The site on this target is awkward for a binder. It is the face of a β-sheet built largely from small serines and alanines, broken by a few tyrosines and an isoleucine and bordered by loops and a helix rich in acids and glutamines. Greasy side chains have little to grip, while polar ones must pay for the water they give up. The target is Immunity protein 10 of a polymorphic toxin system, from Yoonia maritima, and the binder is a nanobody, which reaches it mainly through three loops, CDR1, CDR2 and CDR3. All structures and binding outcomes described here come from a structure prediction model, not from experiment. Residues are numbered sequentially along each chain.

Target sequence: MIANVVSTYAECGASYVSFANDNGQTHYVILSRSDEADAQDHALGLNGLYIEVNEQSNGSYDCLMSVSLDPKGATLAVANIAGTDEQNLLRIDIPPQVSGRAVALDGLRQICRAAGVPVRE

Starting nanobody sequence: QVQLVESGGGLVQAGGSLRLSCAASGRTSAILRMGWFRQAPGKEREFVAVVNVIFGKTDYAHSVKGRFTISRDNAKNTVYLQMNSLKPEDTAVYYCAVALPGISREGGNYWGQGTQVTVSS

Structure prediction before any mutation:
Amino acid sequence: MIANVVSTYAECGASYVSFANDNGQTHYVILSRSDEADAQDHALGLNGLYIEVNEQSNGSYDCLMSVSLDPKGATLAVANIAGTDEQNLLRIDIPPQVSGRAVALDGLRQICRAAGVPVRE
Amino acid sequence: QVQLVESGGGLVQAGGSLRLSCAASGRTSAILRMGWFRQAPGKEREFVAVVNVIFGKTDYAHSVKGRFTISRDNAKNTVYLQMNSLKPEDTAVYYCAVALPGISREGGNYWGQGTQVTVSS
Repeated sequence: MIANVVSTYAECGASYVSFANDNGQTHYVILSRSDEADAQDHALGLNGLYIEVNEQSNGSYDCLMSVSLDPKGATLAVANIAGTDEQNLLRIDIPPQVSGRAVALDGLRQICRAAGVPVRE
Repeated sequence: QVQLVESGGGLVQAGGSLRLSCAASGRTSAILRMGWFRQAPGKEREFVAVVNVIFGKTDYAHSVKGRFTISRDNAKNTVYLQMNSLKPEDTAVYYCAVALPGISREGGNYWGQGTQVTVSS
């Protein structure tokens, strides 16, 4: 996908990074993680690194295997998520003029590091 | 923790309308989704509607699509459910739900106490 809009957020022990075309109406990727999952979160299975692609029903925890960064954007290796290619890869191209591009890519590095997801550059 | 307080339930004639509200407090800054579930007597709790707080993307159960509208007031951490063309089968306790980072259709959310909606024929 081509990400024309990117955002990051980190507050109150939770963080996310998002990539979208058309303001997230048709194509988007959200990664999210709680830094301090409480006992209720654990009992409900709402802990770990969450990824969601294009629709609510296409999201899961702990299915992001790795990230590769290059000058044009990021390639995500994900398991059991629709919208990947035959190699279970999700491609995100971020044009250089997109506001907040560097901050979003740094947010992706940080959320992956916190979750133990390897990032190759 | 997150605390949720629902309001707006009541008794209404078939074909009528109600607007439910849910106010969230506590650890609210990292809420990814807010939504509504319902439970009729003797039945399992079922998904009704959800809104993504990042992009404002909504989704609905098939049984309510076109009749119910979910919306959110970011300034007040409040979600609304506008229920139009109500039917007796809509009679249930309606629960507000939020999750960090997401809402599971199977459960795994923070829940309110519920508000009763009764639709008379």

The first variant is Ser29Ala+Arg33Tyr+Phe55Leu. In CDR1, Ser29 packs against target Tyr9 and Glu11, and Arg33 forms a salt bridge with Glu52 while touching and hydrogen-bonding Gln56. In CDR2, Phe55 covers Ala20, Asn23, Gly24, Tyr28 and Ile30, and its backbone bonds to Gln25. Given these mutations, the model would expect binding that is improved, so all three enter the working design. Ala29 keeps Tyr9, Leu55 keeps only Tyr28 and Ile30, and Tyr33 hydrogen-bonds Glu52 and packs on Glu52 and Gln56. Tyrosine probably suits this mixed spot by offering both a ring and a polar group, though the three changes are not separated.

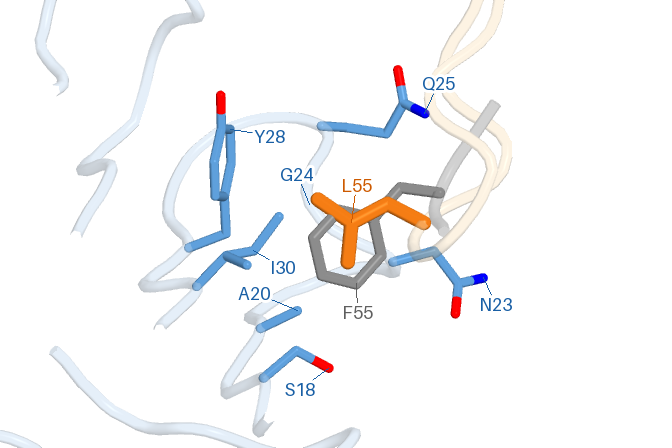
Close-up of Phe55Leu, with the old side chain gray, the new one orange and target residues including Gln25, Tyr28 and Ile30 blue. In every panel, a dashed line is a polar contact in that particular model; the text follows the consensus of the predictions, so the two can differ.

The next variant is Arg27Asn+Leu55Val+Tyr110Gln. Arg27, in CDR1, pairs with the acids Asp38 and Asp41 and also hydrogen-bonds Ser34 and the backbone of Glu36. Leu55 rests on Tyr28 and Ile30; Tyr110, in CDR3, packs on Gln40 and Leu44 and bonds to Asp41. Assuming the binder acquires these mutations, the predicted complex will be about as stable as before, and the working design stays unchanged. Asn27 and Gln110 hold nothing steadily, but Val55 keeps both of its partners, and Lys57 and the backbone of Gly56 now reach Gln25. These new contacts may offset the lost ones.

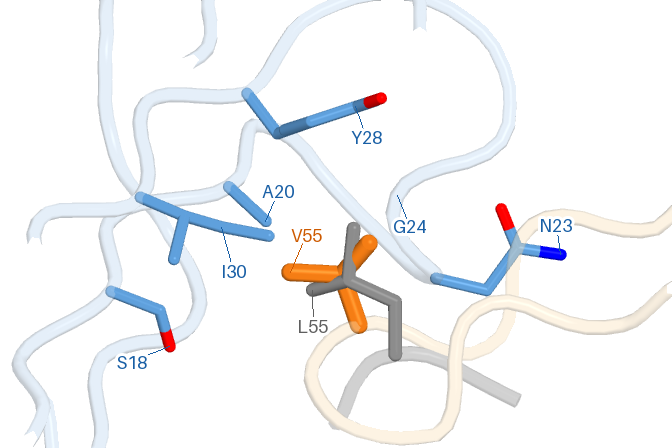
Close-up of Leu55Val beside target residues including Ala20, Tyr28 and Ile30.

Tyr33Ser+Ile54Arg+Ile103Thr touches all three loops. Tyr33 serves Glu52 and Gln56, Ile54 in CDR2 packs on Tyr16, and Ile103 in CDR3 hydrogen-bonds Gln56 through its backbone. Per the model, this variant probably lowers affinity for the target, and by a large margin; it is dropped. The model finds no placement it trusts, so there are no new contacts to read. One plausible factor is that Arg54 puts a charge where an apolar side chain had met a tyrosine ring.

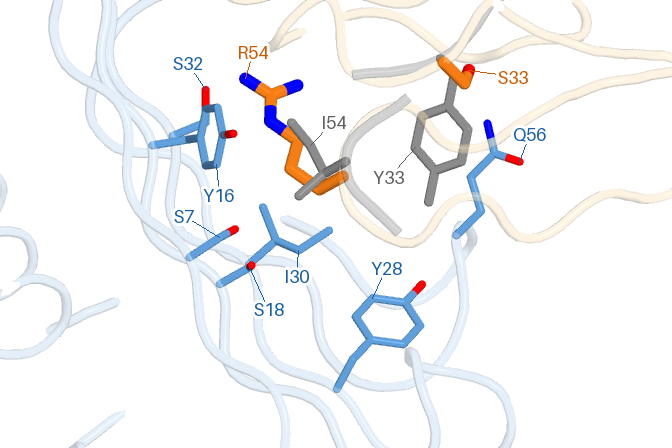
Close-up of Ile54Arg and Tyr33Ser, with the variant laid onto the earlier design's pose, near target residues including Tyr16, Ile30 and Gln56.

Arg27Lys+Ile103Arg+Tyr110Gly returns to Arg27, with its acid partners and its bonds to Ser34 and Glu36, to Ile103, with its backbone bond to Gln56, and to Tyr110, which touches Gln40, Leu44 and Asp41. Given these mutations, the model would expect binding that is diminished, and the working design stands. The binder shifts on the target. Lys27 and Gly110 make no lasting contact, Arg103 packs on Leu46 instead of bonding to Gln56, and Tyr33 no longer packs on Glu52. Glycine has no side chain with which to replace tyrosine's contacts, which may contribute.

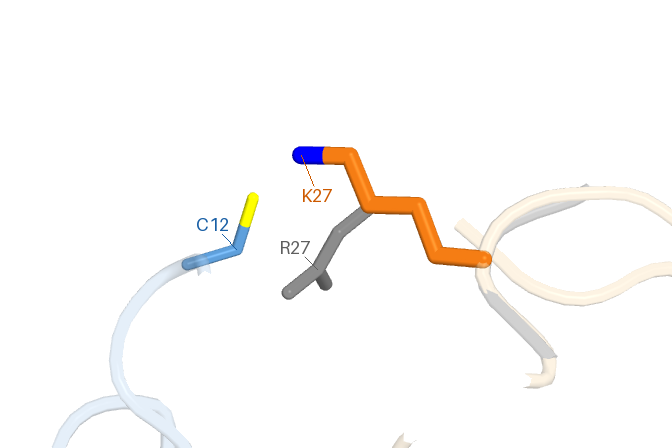
Close-up of Arg27Lys, with the old binder laid onto the new pose, near target Cys12.

Tyr33Asp+Leu55Ala+Leu100Phe alters one residue in each loop: Tyr33 at Glu52 and Gln56, Leu55 at Tyr28 and Ile30, and Leu100, in CDR3, at Leu46. Assuming the binder acquires these mutations, the complex with the target is predicted to be far less stable, and they are not kept. No dependable pose emerges. Asp33 would bring a negative charge towards the acid Glu52, a likely though unisolated source of trouble.

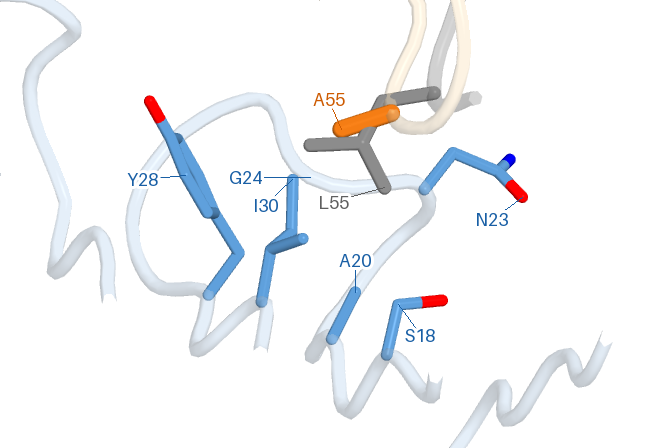
Close-up of Leu55Ala near target residues including Ala20, Tyr28 and Ile30.

Lys57Leu+Ser104Leu+Arg105Phe changes residues that contribute little. Lys57, in CDR2, only grazes Gly24, Gln25 and Asn54, while Ser104 and Arg105, in CDR3, have no steady partner. Per the model, this variant probably boosts affinity for the target, and it becomes the working design. Leu57 now packs on Gly24, Gln25 and Tyr28, Leu104 packs on Gln56, and residue 105 bonds to Gln56 through its backbone rather than its new ring. The likely gain is apolar surface at the edges of the site, although Leu100 and Tyr110 lose their packing on Leu46 and Gln40.

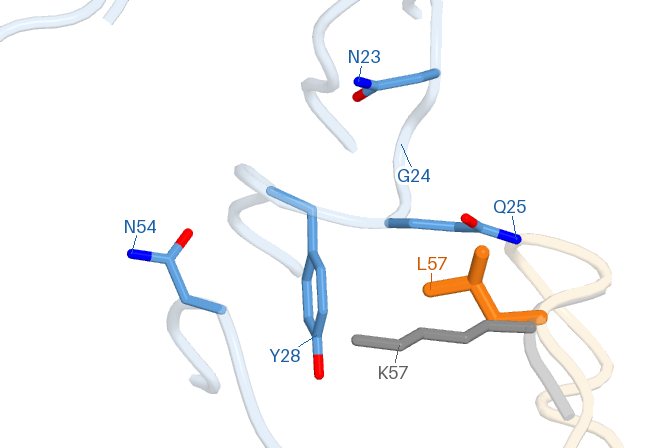
Close-up of Lys57Leu near target residues Asn23, Gly24, Gln25, Tyr28 and Asn54.

Ala30Arg+Leu100Gln follows. Ala30, in CDR1, comes only lightly against Ala14 and Ser34, and Leu100 now just skims Asp41. Given these mutations, the model would expect binding that is improved, and both are carried forward. Arg30 forms a salt bridge with Asp41, hydrogen-bonds Tyr61 and the backbone of Leu46, and packs on Ser34. Gln100 bonds to Asp41 and packs on Leu46. A positive charge beside an acid is the simplest explanation, but the two mutations arrive together.

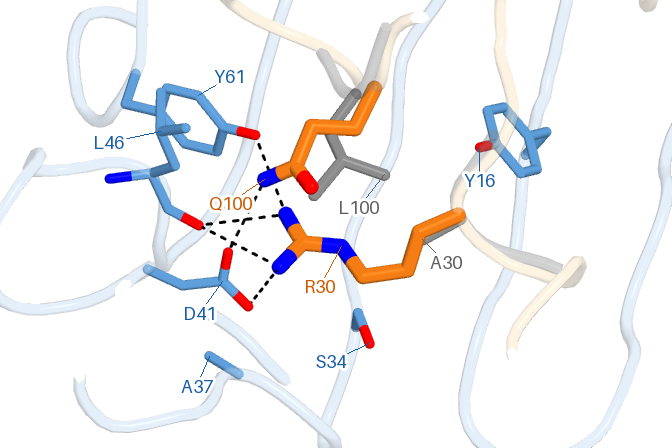
Close-up of Ala30Arg and Leu100Gln near target residues including Ser34, Asp41, Leu46 and Tyr61.

Val53Thr+Gly107Asp+Asn109Asp lies away from the target: Val53 in CDR2 and Gly107 and Asn109 in CDR3 have no steady contact with it. Assuming the binder acquires these mutations, the complex with the target is predicted to be more stable, and they join the working design. Yet the new side chains touch nothing on the target either, and contacts from Leu32 to Tyr16, Ile54 to Tyr9 and Gln100 to Asp41 disappear. The contacts do not explain this gain.

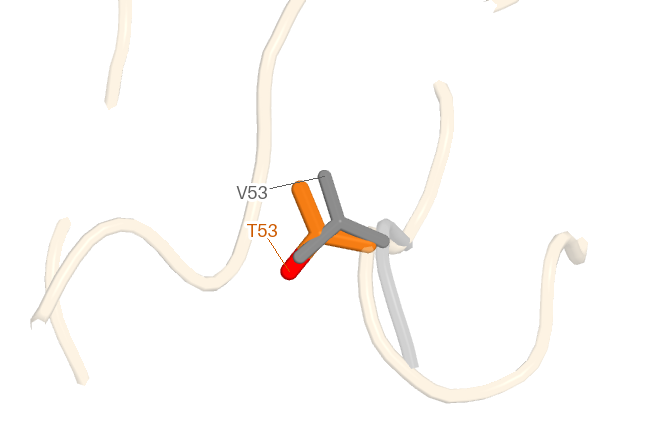
Close-up of Val53Thr, where no target residue is close enough to be drawn.

In Ala29Leu+Gly102Ile+Ile103Tyr, all three replacements are bulkier. Ala29 packs on Glu11 and bonds to Tyr16 through its backbone, Gly102 passes close to Leu46, Tyr50 and Tyr61, and Ile103 packs on Leu46 with a backbone bond to Gln56. Per the model, this variant probably lowers affinity for the target, severely, and it is set aside. Leu29 packs on Ala14, Ile102 on Tyr50 and Tyr61, and Tyr103 still on Leu46. However, the backbone bonds from 29, 101, 103 and 105 are gone, perhaps because the added bulk pushes the loops out of place.

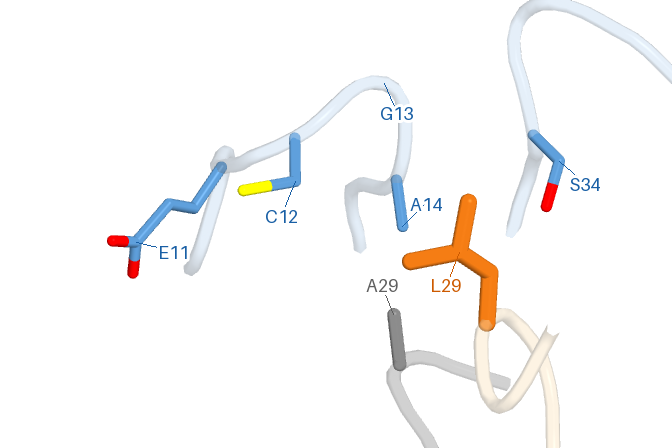
Close-up of Ala29Leu near target residues Glu11, Cys12, Gly13, Ala14 and Ser34.

Tyr33Asn+Leu57Ser+Pro101Tyr removes Tyr33 from Glu52 and Gln56, Leu57 from Gln25 and Tyr28, and Pro101, in CDR3, from its packing on Tyr50 and its backbone bond to Tyr61. Given these mutations, the model would expect binding that is greatly diminished, so the working design is kept. It proposes no convincing pose. Asn33 and Ser57 are smaller and more polar than the residues they replace, which probably costs packing.

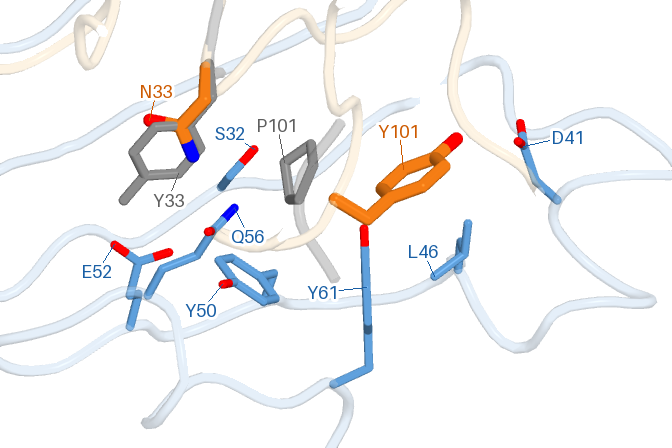
Close-up of Pro101Tyr and Tyr33Asn, with the variant laid onto the earlier design's pose, near target residues including Tyr50, Glu52, Gln56 and Tyr61.

Leu55Arg+Pro101Arg places two positive charges, one where Leu55 covers Tyr28 and Ile30, the other where Pro101 meets Tyr50 and Tyr61. Assuming the binder acquires these mutations, the complex with the target is predicted to be far less stable, and neither is retained. Again the pose cannot be trusted. Charge set against largely apolar partners is a reasonable suspect.

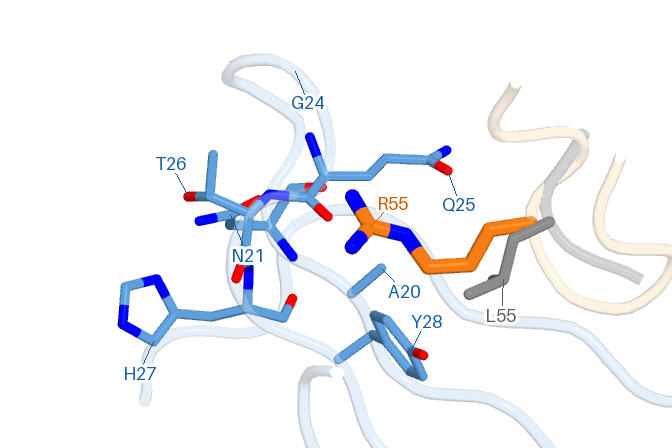
Close-up of Leu55Arg, with the variant laid onto the earlier design's pose, near target residues including Ala20, Gln25 and Tyr28.

Ile31Met+Ile54Asp+Gly102Glu involves Ile31, which lies at the margin of Tyr16, Ile54, which packs on Tyr16, and Gly102, close to Leu46, Tyr50 and Tyr61. Per the model, this variant probably lowers affinity for the target by a wide margin, and it is rejected. No firm pose results. As with Arg54 earlier, Asp54 would set a charge in an apolar contact, a likely handicap.

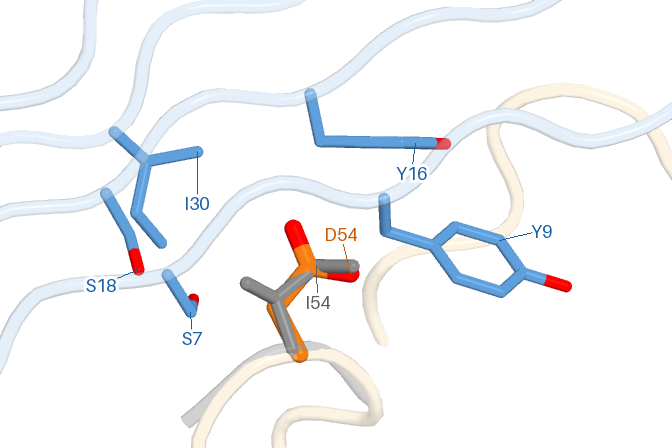
Close-up of Ile54Asp, with the variant laid onto the earlier design's pose, near target residues including Tyr9, Tyr16 and Ile30.

Arg27Lys+Pro101Met+Leu104Met affects the salt bridges of Arg27 with Asp38 and Asp41, the contacts of Pro101 with Tyr50 and Tyr61, and the packing of Leu104 on Gln56 and Ser57. Given these mutations, the model would expect binding that is much diminished, and the working design remains. The replacements are conservative in charge and polarity, and without a reliable pose the cause stays open.

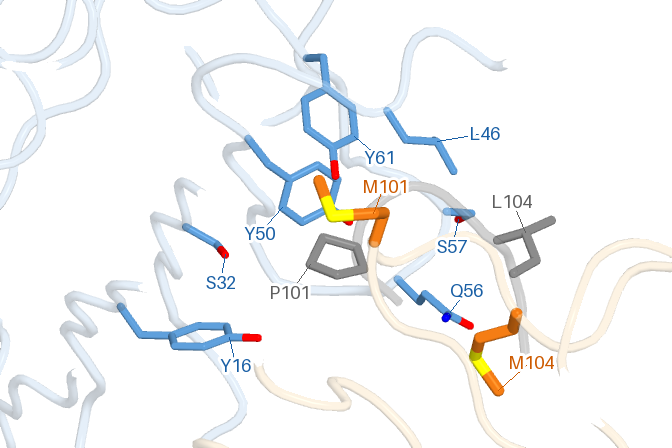
Close-up of Pro101Met and Leu104Met, with the variant laid onto the earlier design's pose, near target residues including Tyr50, Gln56, Ser57 and Tyr61.

Leu55His+Pro101Ile revisits Leu55 on Tyr28 and Ile30 and Pro101 on Tyr50 and Tyr61. Assuming the binder acquires these mutations, the complex with the target is predicted to be far less stable, and they are discarded. His55 still packs on Tyr28 and Ile30 and adds Ala20; Ile101 packs on Tyr16 and Tyr50 but loses the backbone bond to Tyr61. Arg30 also lets go of Ser34 and the backbone of Leu46. Histidine's greater polarity may suit this apolar patch poorly.

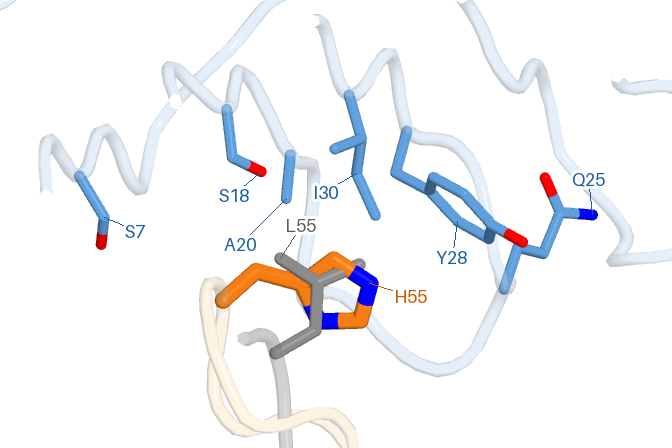
Close-up of Leu55His near target residues including Ala20, Gln25, Tyr28 and Ile30.

Pro101Met+Tyr110Leu pairs Pro101, at Tyr50 and Tyr61, with Tyr110, now only at the fringe of Gln40. Per the model, this variant probably lowers affinity for the target, again heavily, and it goes no further. Met101 keeps both of proline's contacts and adds Ser32, while Leu110 touches nothing steadily. Ala29 loses its backbone bond to Tyr16, and Arg30 and Gln100 lose packing on Ser34 and Leu46. These losses hardly account for so large a drop.

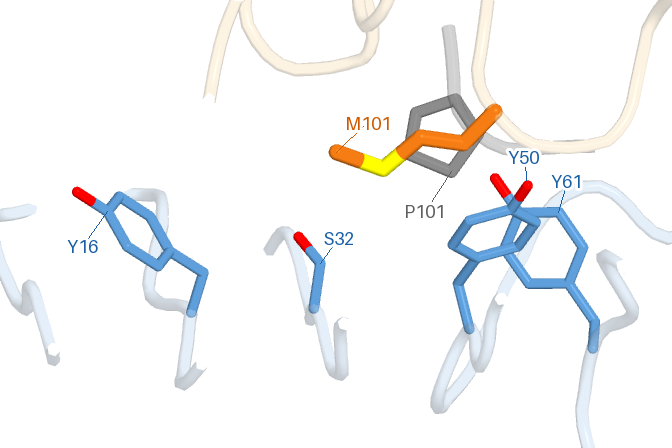
Close-up of Pro101Met near target residues Tyr16, Ser32, Tyr50 and Tyr61.

Ala29Val+Gln100Asn+Gly102Ile changes Ala29, at Glu11 and Tyr16, Gln100, which packs on Leu46, and Gly102, near Leu46, Tyr50 and Tyr61. Given these mutations, the model would expect binding that is far weaker, and the working design is unchanged. The binder moves: Val29 and Asn100 find no steady partner, Ile102 packs on Tyr61, and Ile103 loses both Leu46 and Gln56. Extra bulk at 29 and 102 may be what disturbs the fit.

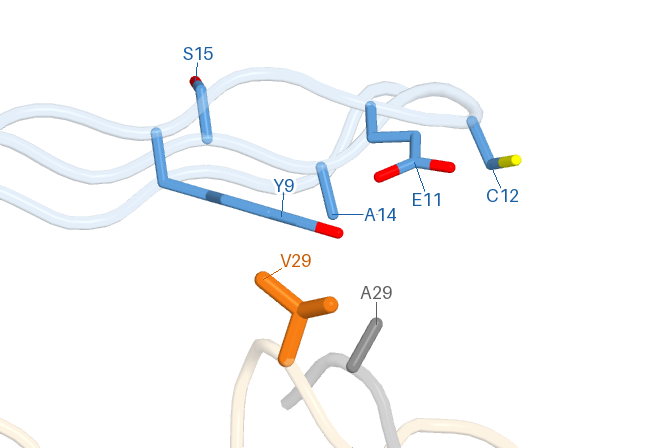
Close-up of Ala29Val near target residues Tyr9, Glu11, Cys12, Ala14 and Ser15.

The best design is therefore the one completed by Val53Thr+Gly107Asp+Asn109Asp, predicted to bind far better than the starting nanobody.

Final nanobody sequence: QVQLVESGGGLVQAGGSLRLSCAASGRTARILYMGWFRQAPGKEREFVAVVNTILGLTDYAHSVKGRFTISRDNAKNTVYLQMNSLKPEDTAVYYCAVAQPGILFEDGDYWGQGTQVTVSS

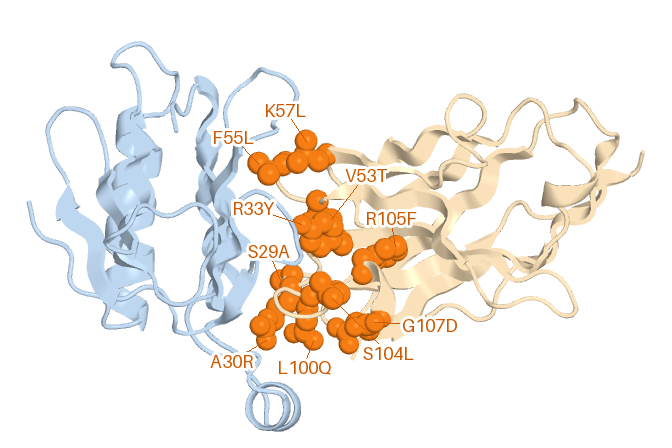
The whole final complex, with the target pale blue, the binder pale orange and the side chains that differ from the start shown as orange spheres.

The predictions favor a binder that meets this target with compact apolar side chains at the center and well-placed polar ones around them. In CDR2, Ile54 faces Tyr16, Leu55 covers Tyr28 and Ile30, and Leu57 adds Gln25. Valine seems tolerable at 55, whereas every variant with a charge at 54 or 55 fares badly. Position 33 favors tyrosine, against Glu52 and Gln56; serine, asparagine and aspartate appear only in variants that fail. Arg30 suits the acid Asp41, while Arg27, despite its salt bridges, may be dispensable, since a variant without it holds level. In CDR3, Pro101 sits at Tyr50 and Tyr61, and all four of its replacements coincide with large losses; Ile103 and Leu104 cover Leu46 and Gln56. Small residues look safest at 29 and 102, where bulkier ones accompany failure. Most of these mutations were tested in company, so each preference is a lead to test singly, not a settled rule.